The starting design was an antibody Fv set against a bacterial DUF4325 domain-containing protein, with loops from both its heavy chain (HC) and its light chain (LC) resting on the target's helices and adjoining loops.

Target sequence: MELKKILGSSLATNPKQGKSFFSSLNKAAKGSNEIEISFEGIELLSSAFLNESIGKFVMMFPDKESNVKFIYPSDQPIFETKVNDVLDNVKMGDKYDEWLENAQTH

Starting design: VH: QVQLVETGGGLVQPGGSLRLSCEASEITLSRNYMTWVRQAPGKGLEWVSLIKRDGSTELSDSLKGRFTVSRDNSKNTMNLEMNSLRAGDTAVYYCARASARVGWGMDVWGQGTTVTVSS VL: AIQLTQSPSSLSASVGDRVTITCQATHDVDLYLNWYQQKPGKAPKLLIYDVATLHTGVPSRFSGSGFGTTFTFTISSLQPEDIATYFCHQTFSIPSIFGPGTKVEIK

The two are predicted to dock like this:
Amino acid sequence: MELKKILGSSLATNPKQGKSFFSSLNKAAKGSNEIEISFEGIELLSSAFLNESIGKFVMMFPDKESNVKFIYPSDQPIFETKVNDVLDNVKMGDKYDEWLENAQTH
Amino acid sequence: QVQLVETGGGLVQPGGSLRLSCEASEITLSRNYMTWVRQAPGKGLEWVSLIKRDGSTELSDSLKGRFTVSRDNSKNTMNLEMNSLRAGDTAVYYCARASARVGWGMDVWGQGTTVTVSS
Amino acid sequence: AIQLTQSPSSLSASVGDRVTITCQATHDVDLYLNWYQQKPGKAPKLLIYDVATLHTGVPSRFSGSGFGTTFTFTISSLQPEDIATYFCHQTFSIPSIFGPGTKVEIK
Repeated sequence: MELKKILGSSLATNPKQGKSFFSSLNKAAKGSNEIEISFEGIELLSSAFLNESIGKFVMMFPDKESNVKFIYPSDQPIFETKVNDVLDNVKMGDKYDEWLENAQTH
Repeated sequence: QVQLVETGGGLVQPGGSLRLSCEASEITLSRNYMTWVRQAPGKGLEWVSLIKRDGSTELSDSLKGRFTVSRDNSKNTMNLEMNSLRAGDTAVYYCARASARVGWGMDVWGQGTTVTVSS
Repeated sequence: AIQLTQSPSSLSASVGDRVTITCQATHDVDLYLNWYQQKPGKAPKLLIYDVATLHTGVPSRFSGSGFGTTFTFTISSLQPEDIATYFCHQTFSIPSIFGPGTKVEIK
């Protein structure tokens, strides 16, 4: 999945874009066991976007995180840090443990 | 509700010591990045320290050697040990959560505890 | 360490006025710039993170813009309850520095 192509923009900076990309992630997850997300051509990346997209996806489907791979542009080393920070916060939150327990018992 | 409560403030003489505590409810401190921030009377906000999820700490350079931050996971409390106190340490001390979810902003704050260093 | 400045240091405006505060950083902070409101005797409250994203429950009259080193905070129509000091805050690097604050009052 090429993020720039899906968004039609080099800017991944707001929750509305995040919700749109989340819908694309859900669709891709139904069709494949593995998802690759490329940040090539993205100029700005925000926590707000990530929270509503990749962060929300991992919160709702914690068993699928290992099936998601990321491709980062070499000229944007901060992007990997931003993604890891959001995902670590999702996994270490009190709500994430509650989500995981509920998913495992159903 | 997520809540942070600071205790341990008070009046102390220069050169004295105090221990501040931040007790959390409905938030597990060991799963969060926690901070101390202080505000002198009529002044702005000053970052004091950070304790990360793994227990590693960062402290303002000007406070190293006098202040120590720690966490007691069994009590779900964060502590600030303050030694060799000076008049310039007079402030309201807040504990706050820093979260990657909000751009490392501080989205939860305690009400603060007041430290007064006066002879 | 990254330093922040804010201008103006204080302002007085009428209810309904547009209020603008500028924050400048000595170094590029990307989108790691947040805004807080602090009312007298209260803890700070996060209003805006990632430069322009409103925190939950924050009224839409608050907005932010900028990137890198220069950032703007705006109240589109000042209300009586907006009397406060406003702080910018960089979280790009440790120590995470606050701006000196801007005191907003009503005429």

Binder residues are marked HC or LC and numbered sequentially along each chain; unmarked residues are the target's. The HC lay along the stretch from Asp85 to Asp97, with its CDR-H3 also reaching Ser47 and Asn51. The LC covered Leu44, Ser46 to Ala48, Ile78 and Lys82. All structures and binding outcomes here came from a structure prediction model, not from measurement. Each design was built on the baseline, the best one so far.

The first swap was HC R101F, in CDR-H3, where the arginine's backbone hydrogen-bonded to Asn51. It raised predicted affinity and became the baseline. The phenylalanine packed against Asn51, Tyr96 and Trp99, and fitting a ring among these aromatic neighbors probably outweighed the loss of a salt bridge between HC Arg31 and Asp97.

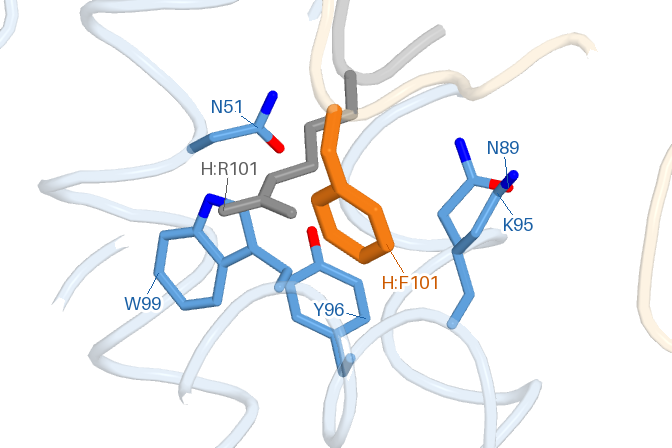
HC R101F, with the old side chain in gray, the new one in orange, and target residues including Asn51, Tyr96 and Trp99 in blue. Only one of the repeated predictions is pictured each time, with dashes for its possible hydrogen bonds; only those that persist from model to model count as bonds in the text.

LC I94T changed a CDR-L3 isoleucine that had no lasting contact with the target. In this model, it appeared to leave binding about the same, and the baseline stood. The threonine made no steady contact either, so the position probably mattered little to the interface.

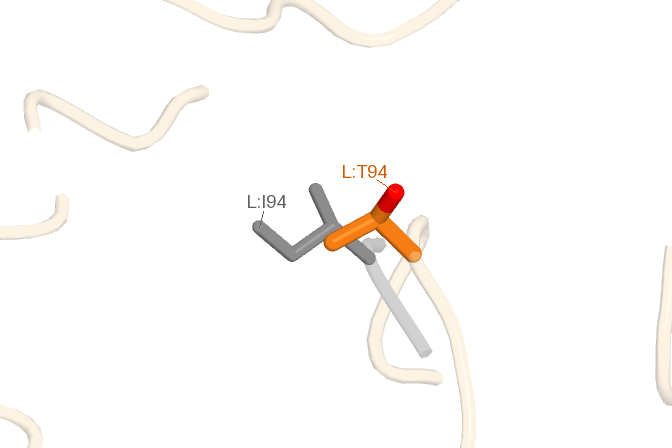
LC I94T, with no target residue near enough to draw.

HC R53Q + LC D30N removed two charges. HC Arg53, in CDR-H2, hydrogen-bonded to Asn89 and lay against Met92, while LC Asp30, in CDR-L1, touched Ile78 and formed a salt bridge with Lys82. The variant was predicted to bind far worse. The glutamine kept only Met92, and the asparagine merely grazed Glu43, Leu44 and Gln76. Losing a polar anchor on each chain was the likely cost.

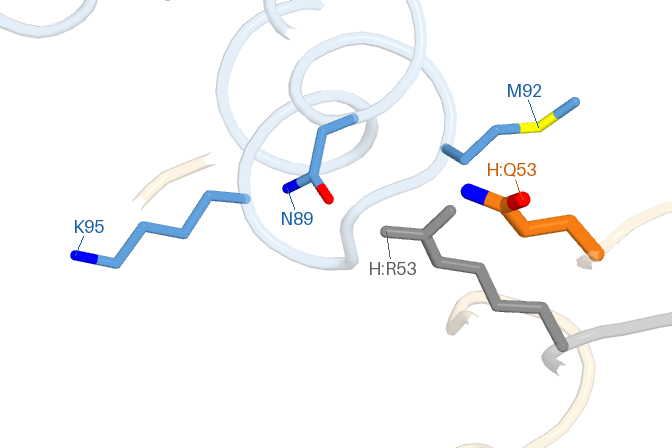
HC R53Q beside Asn89, Met92 and Lys95.

HC F101L + LC D30N replaced the ring facing Asn51, Tyr96 and Trp99, along with the aspartate paired with Lys82. Predicted affinity fell. The leucine reached Asn51 and Asn89 but neither aromatic residue, and the asparagine held Lys82 by a hydrogen bond in place of the salt bridge. Either change could have been responsible.

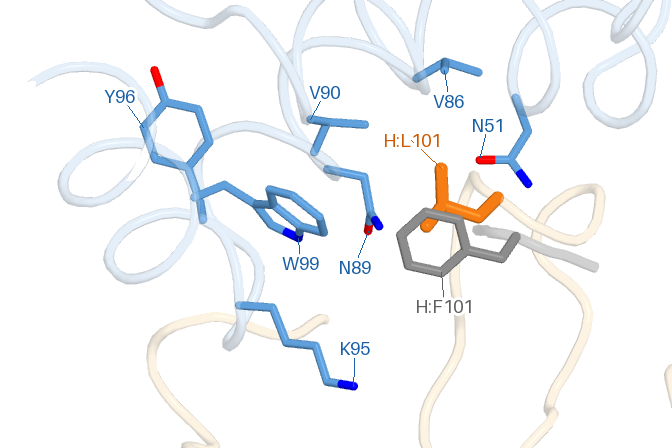
HC F101L near Asn51, Asn89, Tyr96 and Trp99.

HC R31F + LC L31Y put a ring into each chain's first CDR. In the baseline, HC Arg31 bonded to the Met92 backbone and paired with Asp94, and LC Leu31 rested on Ser46. In this model, the binder came out far worse, with no reliable pose. Lost charge pairing or crowding near Ser46 were possible causes, but there were no contacts to check.

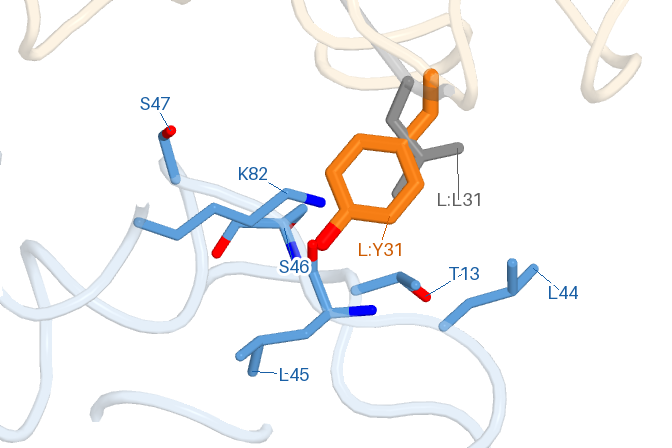
LC L31Y laid onto the baseline's pose, near Leu44, Ser46 and Ser47.

HC T28I + HC F101R changed a CDR-H1 threonine that brushed Asp94 and the phenylalanine packed against Tyr96 and Trp99. This variant was predicted to bind far worse. The isoleucine found no steady partner, while the arginine bonded to Asn51 through its backbone, lost the aromatic packing and sat near Lys95. Repulsion between those positive charges may have contributed in this pose.

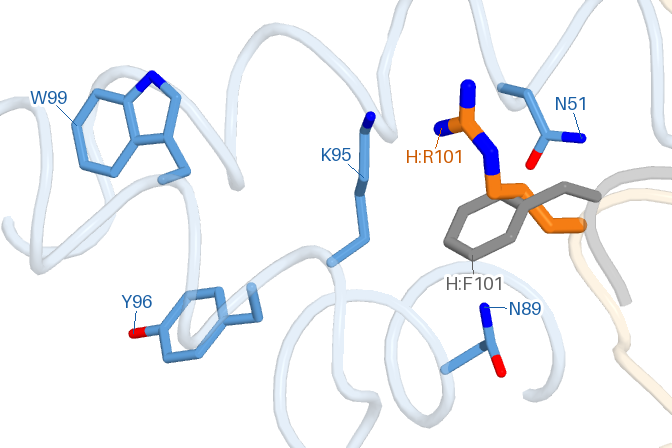
HC F101R near Asn51, Lys95, Tyr96 and Trp99.

LC L31W + LC D50E enlarged the leucine on Ser46 and a CDR-L2 aspartate that lay against Ser46 and Ser47 and hydrogen-bonded to the backbone of Ser47 and Ala48. Predicted affinity dropped sharply, and the model could not place the binder with confidence. This closely fitted patch may have lacked room for the added bulk.

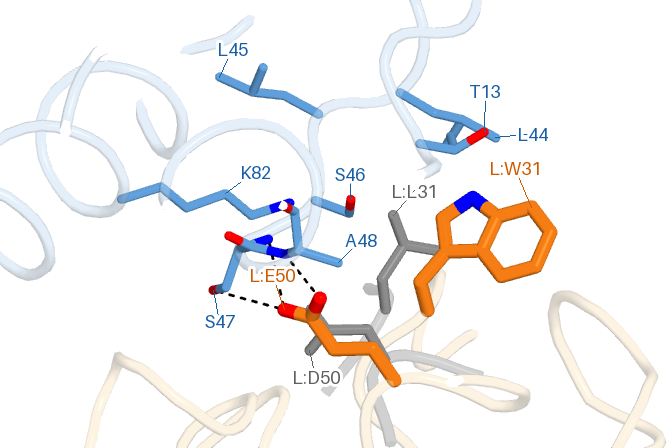
LC L31W + LC D50E around Ser46, Ser47 and Ala48.

LC Y49I replaced a framework tyrosine that leaned on Ala48. In this model, the swap left the binder far worse at binding. The isoleucine lost touch with the target, and HC Phe101 slipped off Tyr96. The shorter, branched side chain probably could not span the gap that the ring had filled.

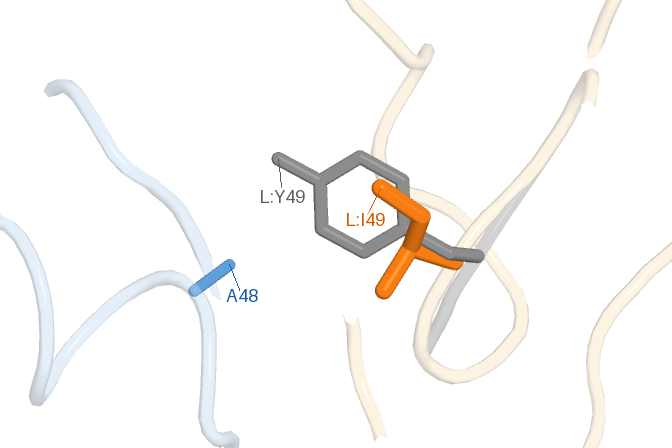
LC Y49I beside Ala48.

HC R97H changed an arginine at the base of CDR-H3 that sat close to the like-charged Lys95. The variant was predicted to bind worse. The histidine made no steady contact, and since easing repulsion might have been expected to help, the contacts did not explain the result. The arginine may have supported the loop's shape.

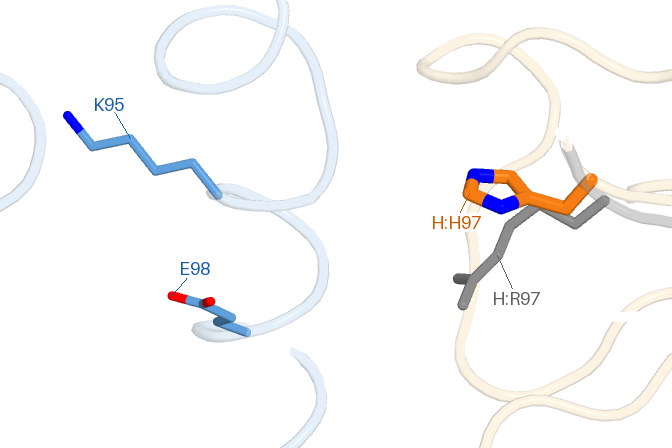
HC R97H near Lys95 and Glu98.

HC S99A + LC D30Y took away a CDR-H3 hydroxyl then bonded to Lys95 and the carboxylate paired with Lys82. The pair greatly lowered predicted affinity and gave no dependable pose. Neither new side chain could reproduce the old bond, which may explain the loss.

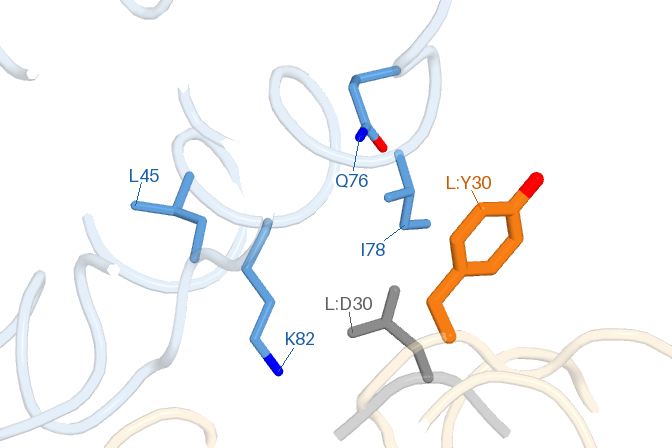
LC D30Y near Gln76, Ile78 and Lys82.

HC G103A + LC S96T added a methyl group to each chain's third CDR, at positions with no steady target contact. In this model, binding improved, and the design became the baseline. The alanine only grazed Ser47 and the threonine stayed clear of the target, so direct contacts explained little. The swaps may have steadied the loops.

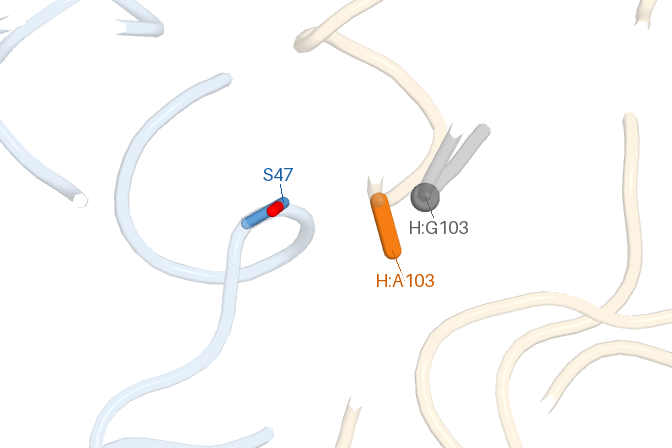
HC G103A beside Ser47.

HC F101R + HC M106L replaced the phenylalanine, now nestled among Asn51, Val86, Asn89, Val90, Tyr96 and Trp99, and a CDR-H3 methionine away from the target. The variant was predicted to bind about as well, and the baseline stayed. The arginine kept the backbone bond to Asn51 and packed against Tyr96, with no close approach to Lys95, while the leucine made no contact. Arginine's fit here apparently depended on its surroundings.

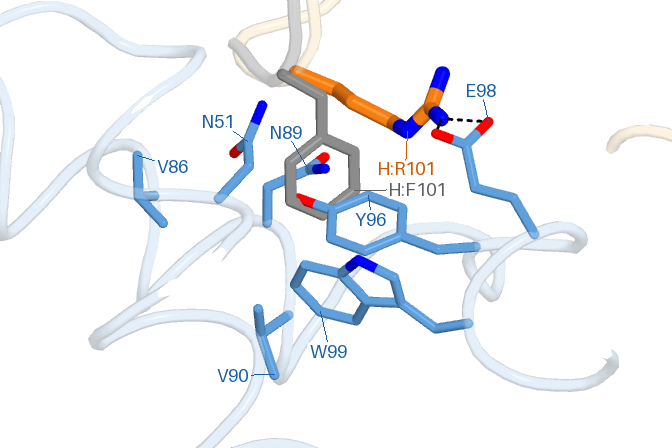
HC F101R among Asn51, Val86, Val90, Tyr96 and Trp99.

HC R31L + LC D50E changed the arginine now lying on Gly93 and Asp94, and the aspartate holding the backbone of Ser47 and Ala48. Predicted affinity went down. The glutamate kept those bonds and added one to Ser47, but the leucine only skimmed its loop. The pose shifted and several HC contacts with Asn89 disappeared, probably outweighing the new bond.

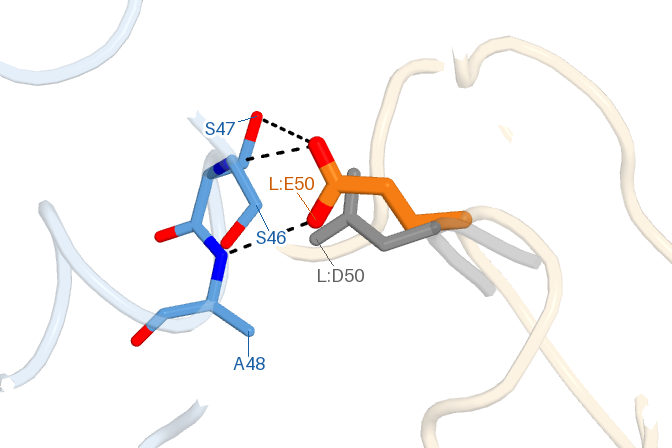
LC D50E against Ser46, Ser47 and Ala48.

HC R53H + LC Y49E altered the arginine on Asn89 and Met92 and the tyrosine on Ala48. In this model, the binder fared far worse and had no trustworthy pose. Histidine may have been too short to reach Asn89, and a charged glutamate was probably a poor cover for a methyl group.

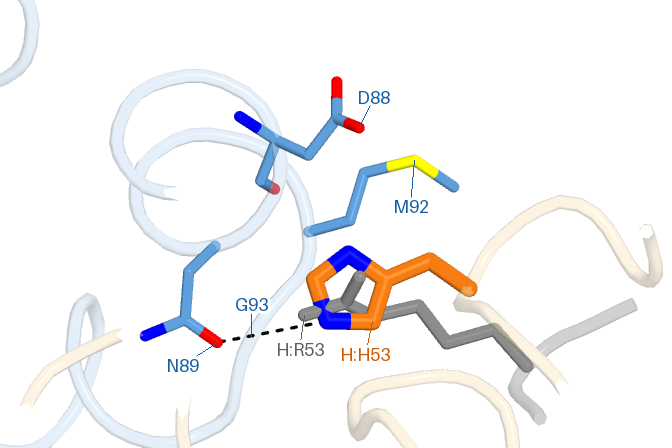
HC R53H near Asp88, Asn89 and Met92.

HC A103K + LC F92V replaced the alanine grazing Ser47 and a CDR-L3 phenylalanine resting on Ile78. The variant was predicted to bind far worse. The lysine packed against Ser47 and formed a salt bridge with Asp85, but the valine lost Ile78. The pose moved, parting HC Ser99 from Asn89 and HC Ala100 from Asp85, so the new bridge seemingly could not repay the disruption.

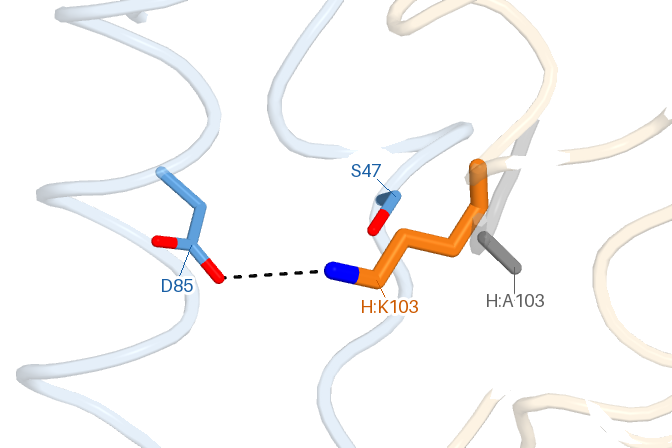
HC A103K beside Ser47 and Asp85.

HC S99N + LC F92L changed the serine, by now hydrogen-bonded to Asn89, and the same phenylalanine on Ile78. Together they raised predicted affinity and became the baseline. The asparagine kept the bond to Asn89, while the leucine only brushed Ile78. The amide may have offered better bonding geometry, but the contacts showed no clear cause.

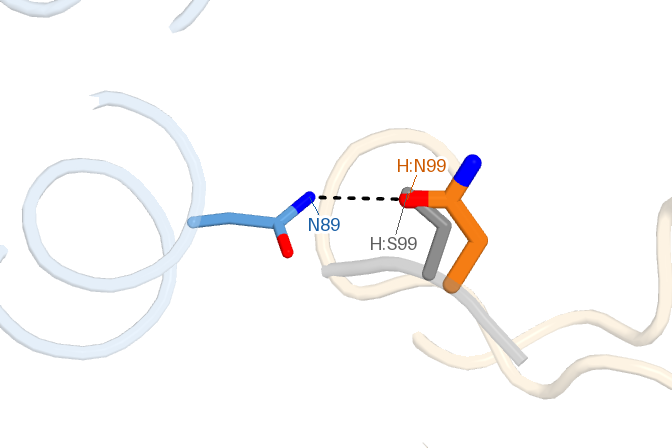
HC S99N beside Asn89.

HC F101D + LC L31W replaced the ring among Val86, Val90 and Trp99, and the leucine on Leu44 and Ser46. In this model, binding was far worse, and no convincing pose emerged. Burying a carboxylate in a largely nonpolar pocket was probably costly, and tryptophan may have crowded the LC contact.

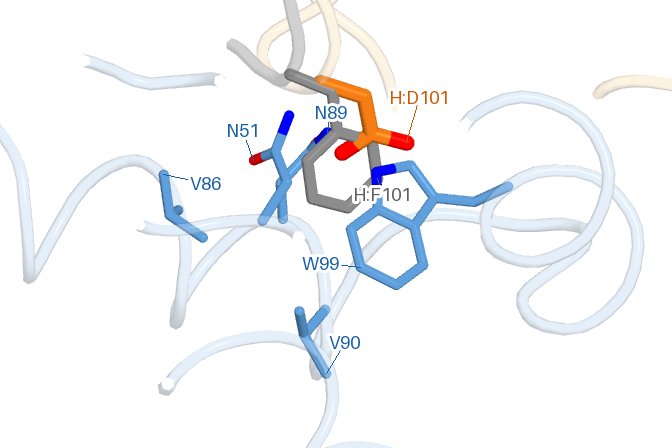
HC F101D laid onto the baseline's pose, near Asn51, Val86, Val90 and Trp99.

The best design overall carried HC S99N + HC R101F + HC G103A + LC F92L + LC S96T. It had a confidently modelled interface and was predicted to bind far better than the start.

Final design: VH: QVQLVETGGGLVQPGGSLRLSCEASEITLSRNYMTWVRQAPGKGLEWVSLIKRDGSTELSDSLKGRFTVSRDNSKNTMNLEMNSLRAGDTAVYYCARANAFVAWGMDVWGQGTTVTVSS VL: AIQLTQSPSSLSASVGDRVTITCQATHDVDLYLNWYQQKPGKAPKLLIYDVATLHTGVPSRFSGSGFGTTFTFTISSLQPEDIATYFCHQTLSIPTIFGPGTKVEIK

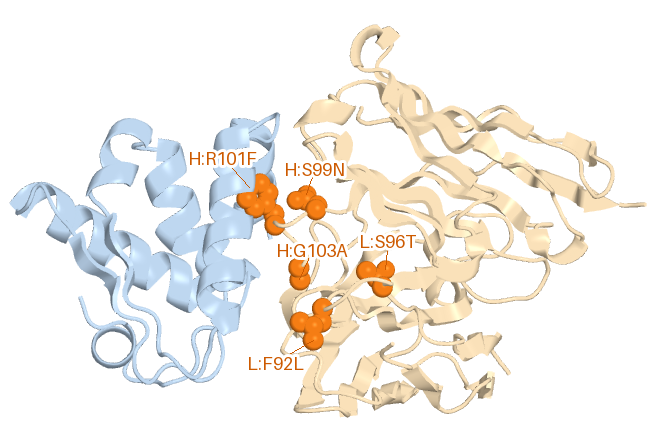
The final complex, with the target in pale blue, the binder in pale orange and the changed side chains as orange spheres.

For this target, the predictions favored an aromatic ring at HC 101, against Asn51, Val86, Val90 and Trp99, although arginine was tolerated in one setting. Around it they favored hydrogen bonds to Asn89 from HC Arg53 and HC Asn99, HC Trp104 on Asp85, HC Arg31 along Met92 to Asp94, and a small residue at HC 103. On the LC, they favored an acid at position 30 for Lys82, Tyr32 over Ile78 and Lys82, Asp50 on the backbone of Ser47 and Ala48, and the framework Tyr49 over Ala48.

The clearest things to avoid, each tested alone, were isoleucine at LC 49 and histidine at HC 97. Paired swaps also argued, less directly, against large rings at LC 31, an acid at HC 101, and giving up the polar anchors. New bonds did not improve predicted binding when they came with a shifted pose that loosened the hold on Asn89.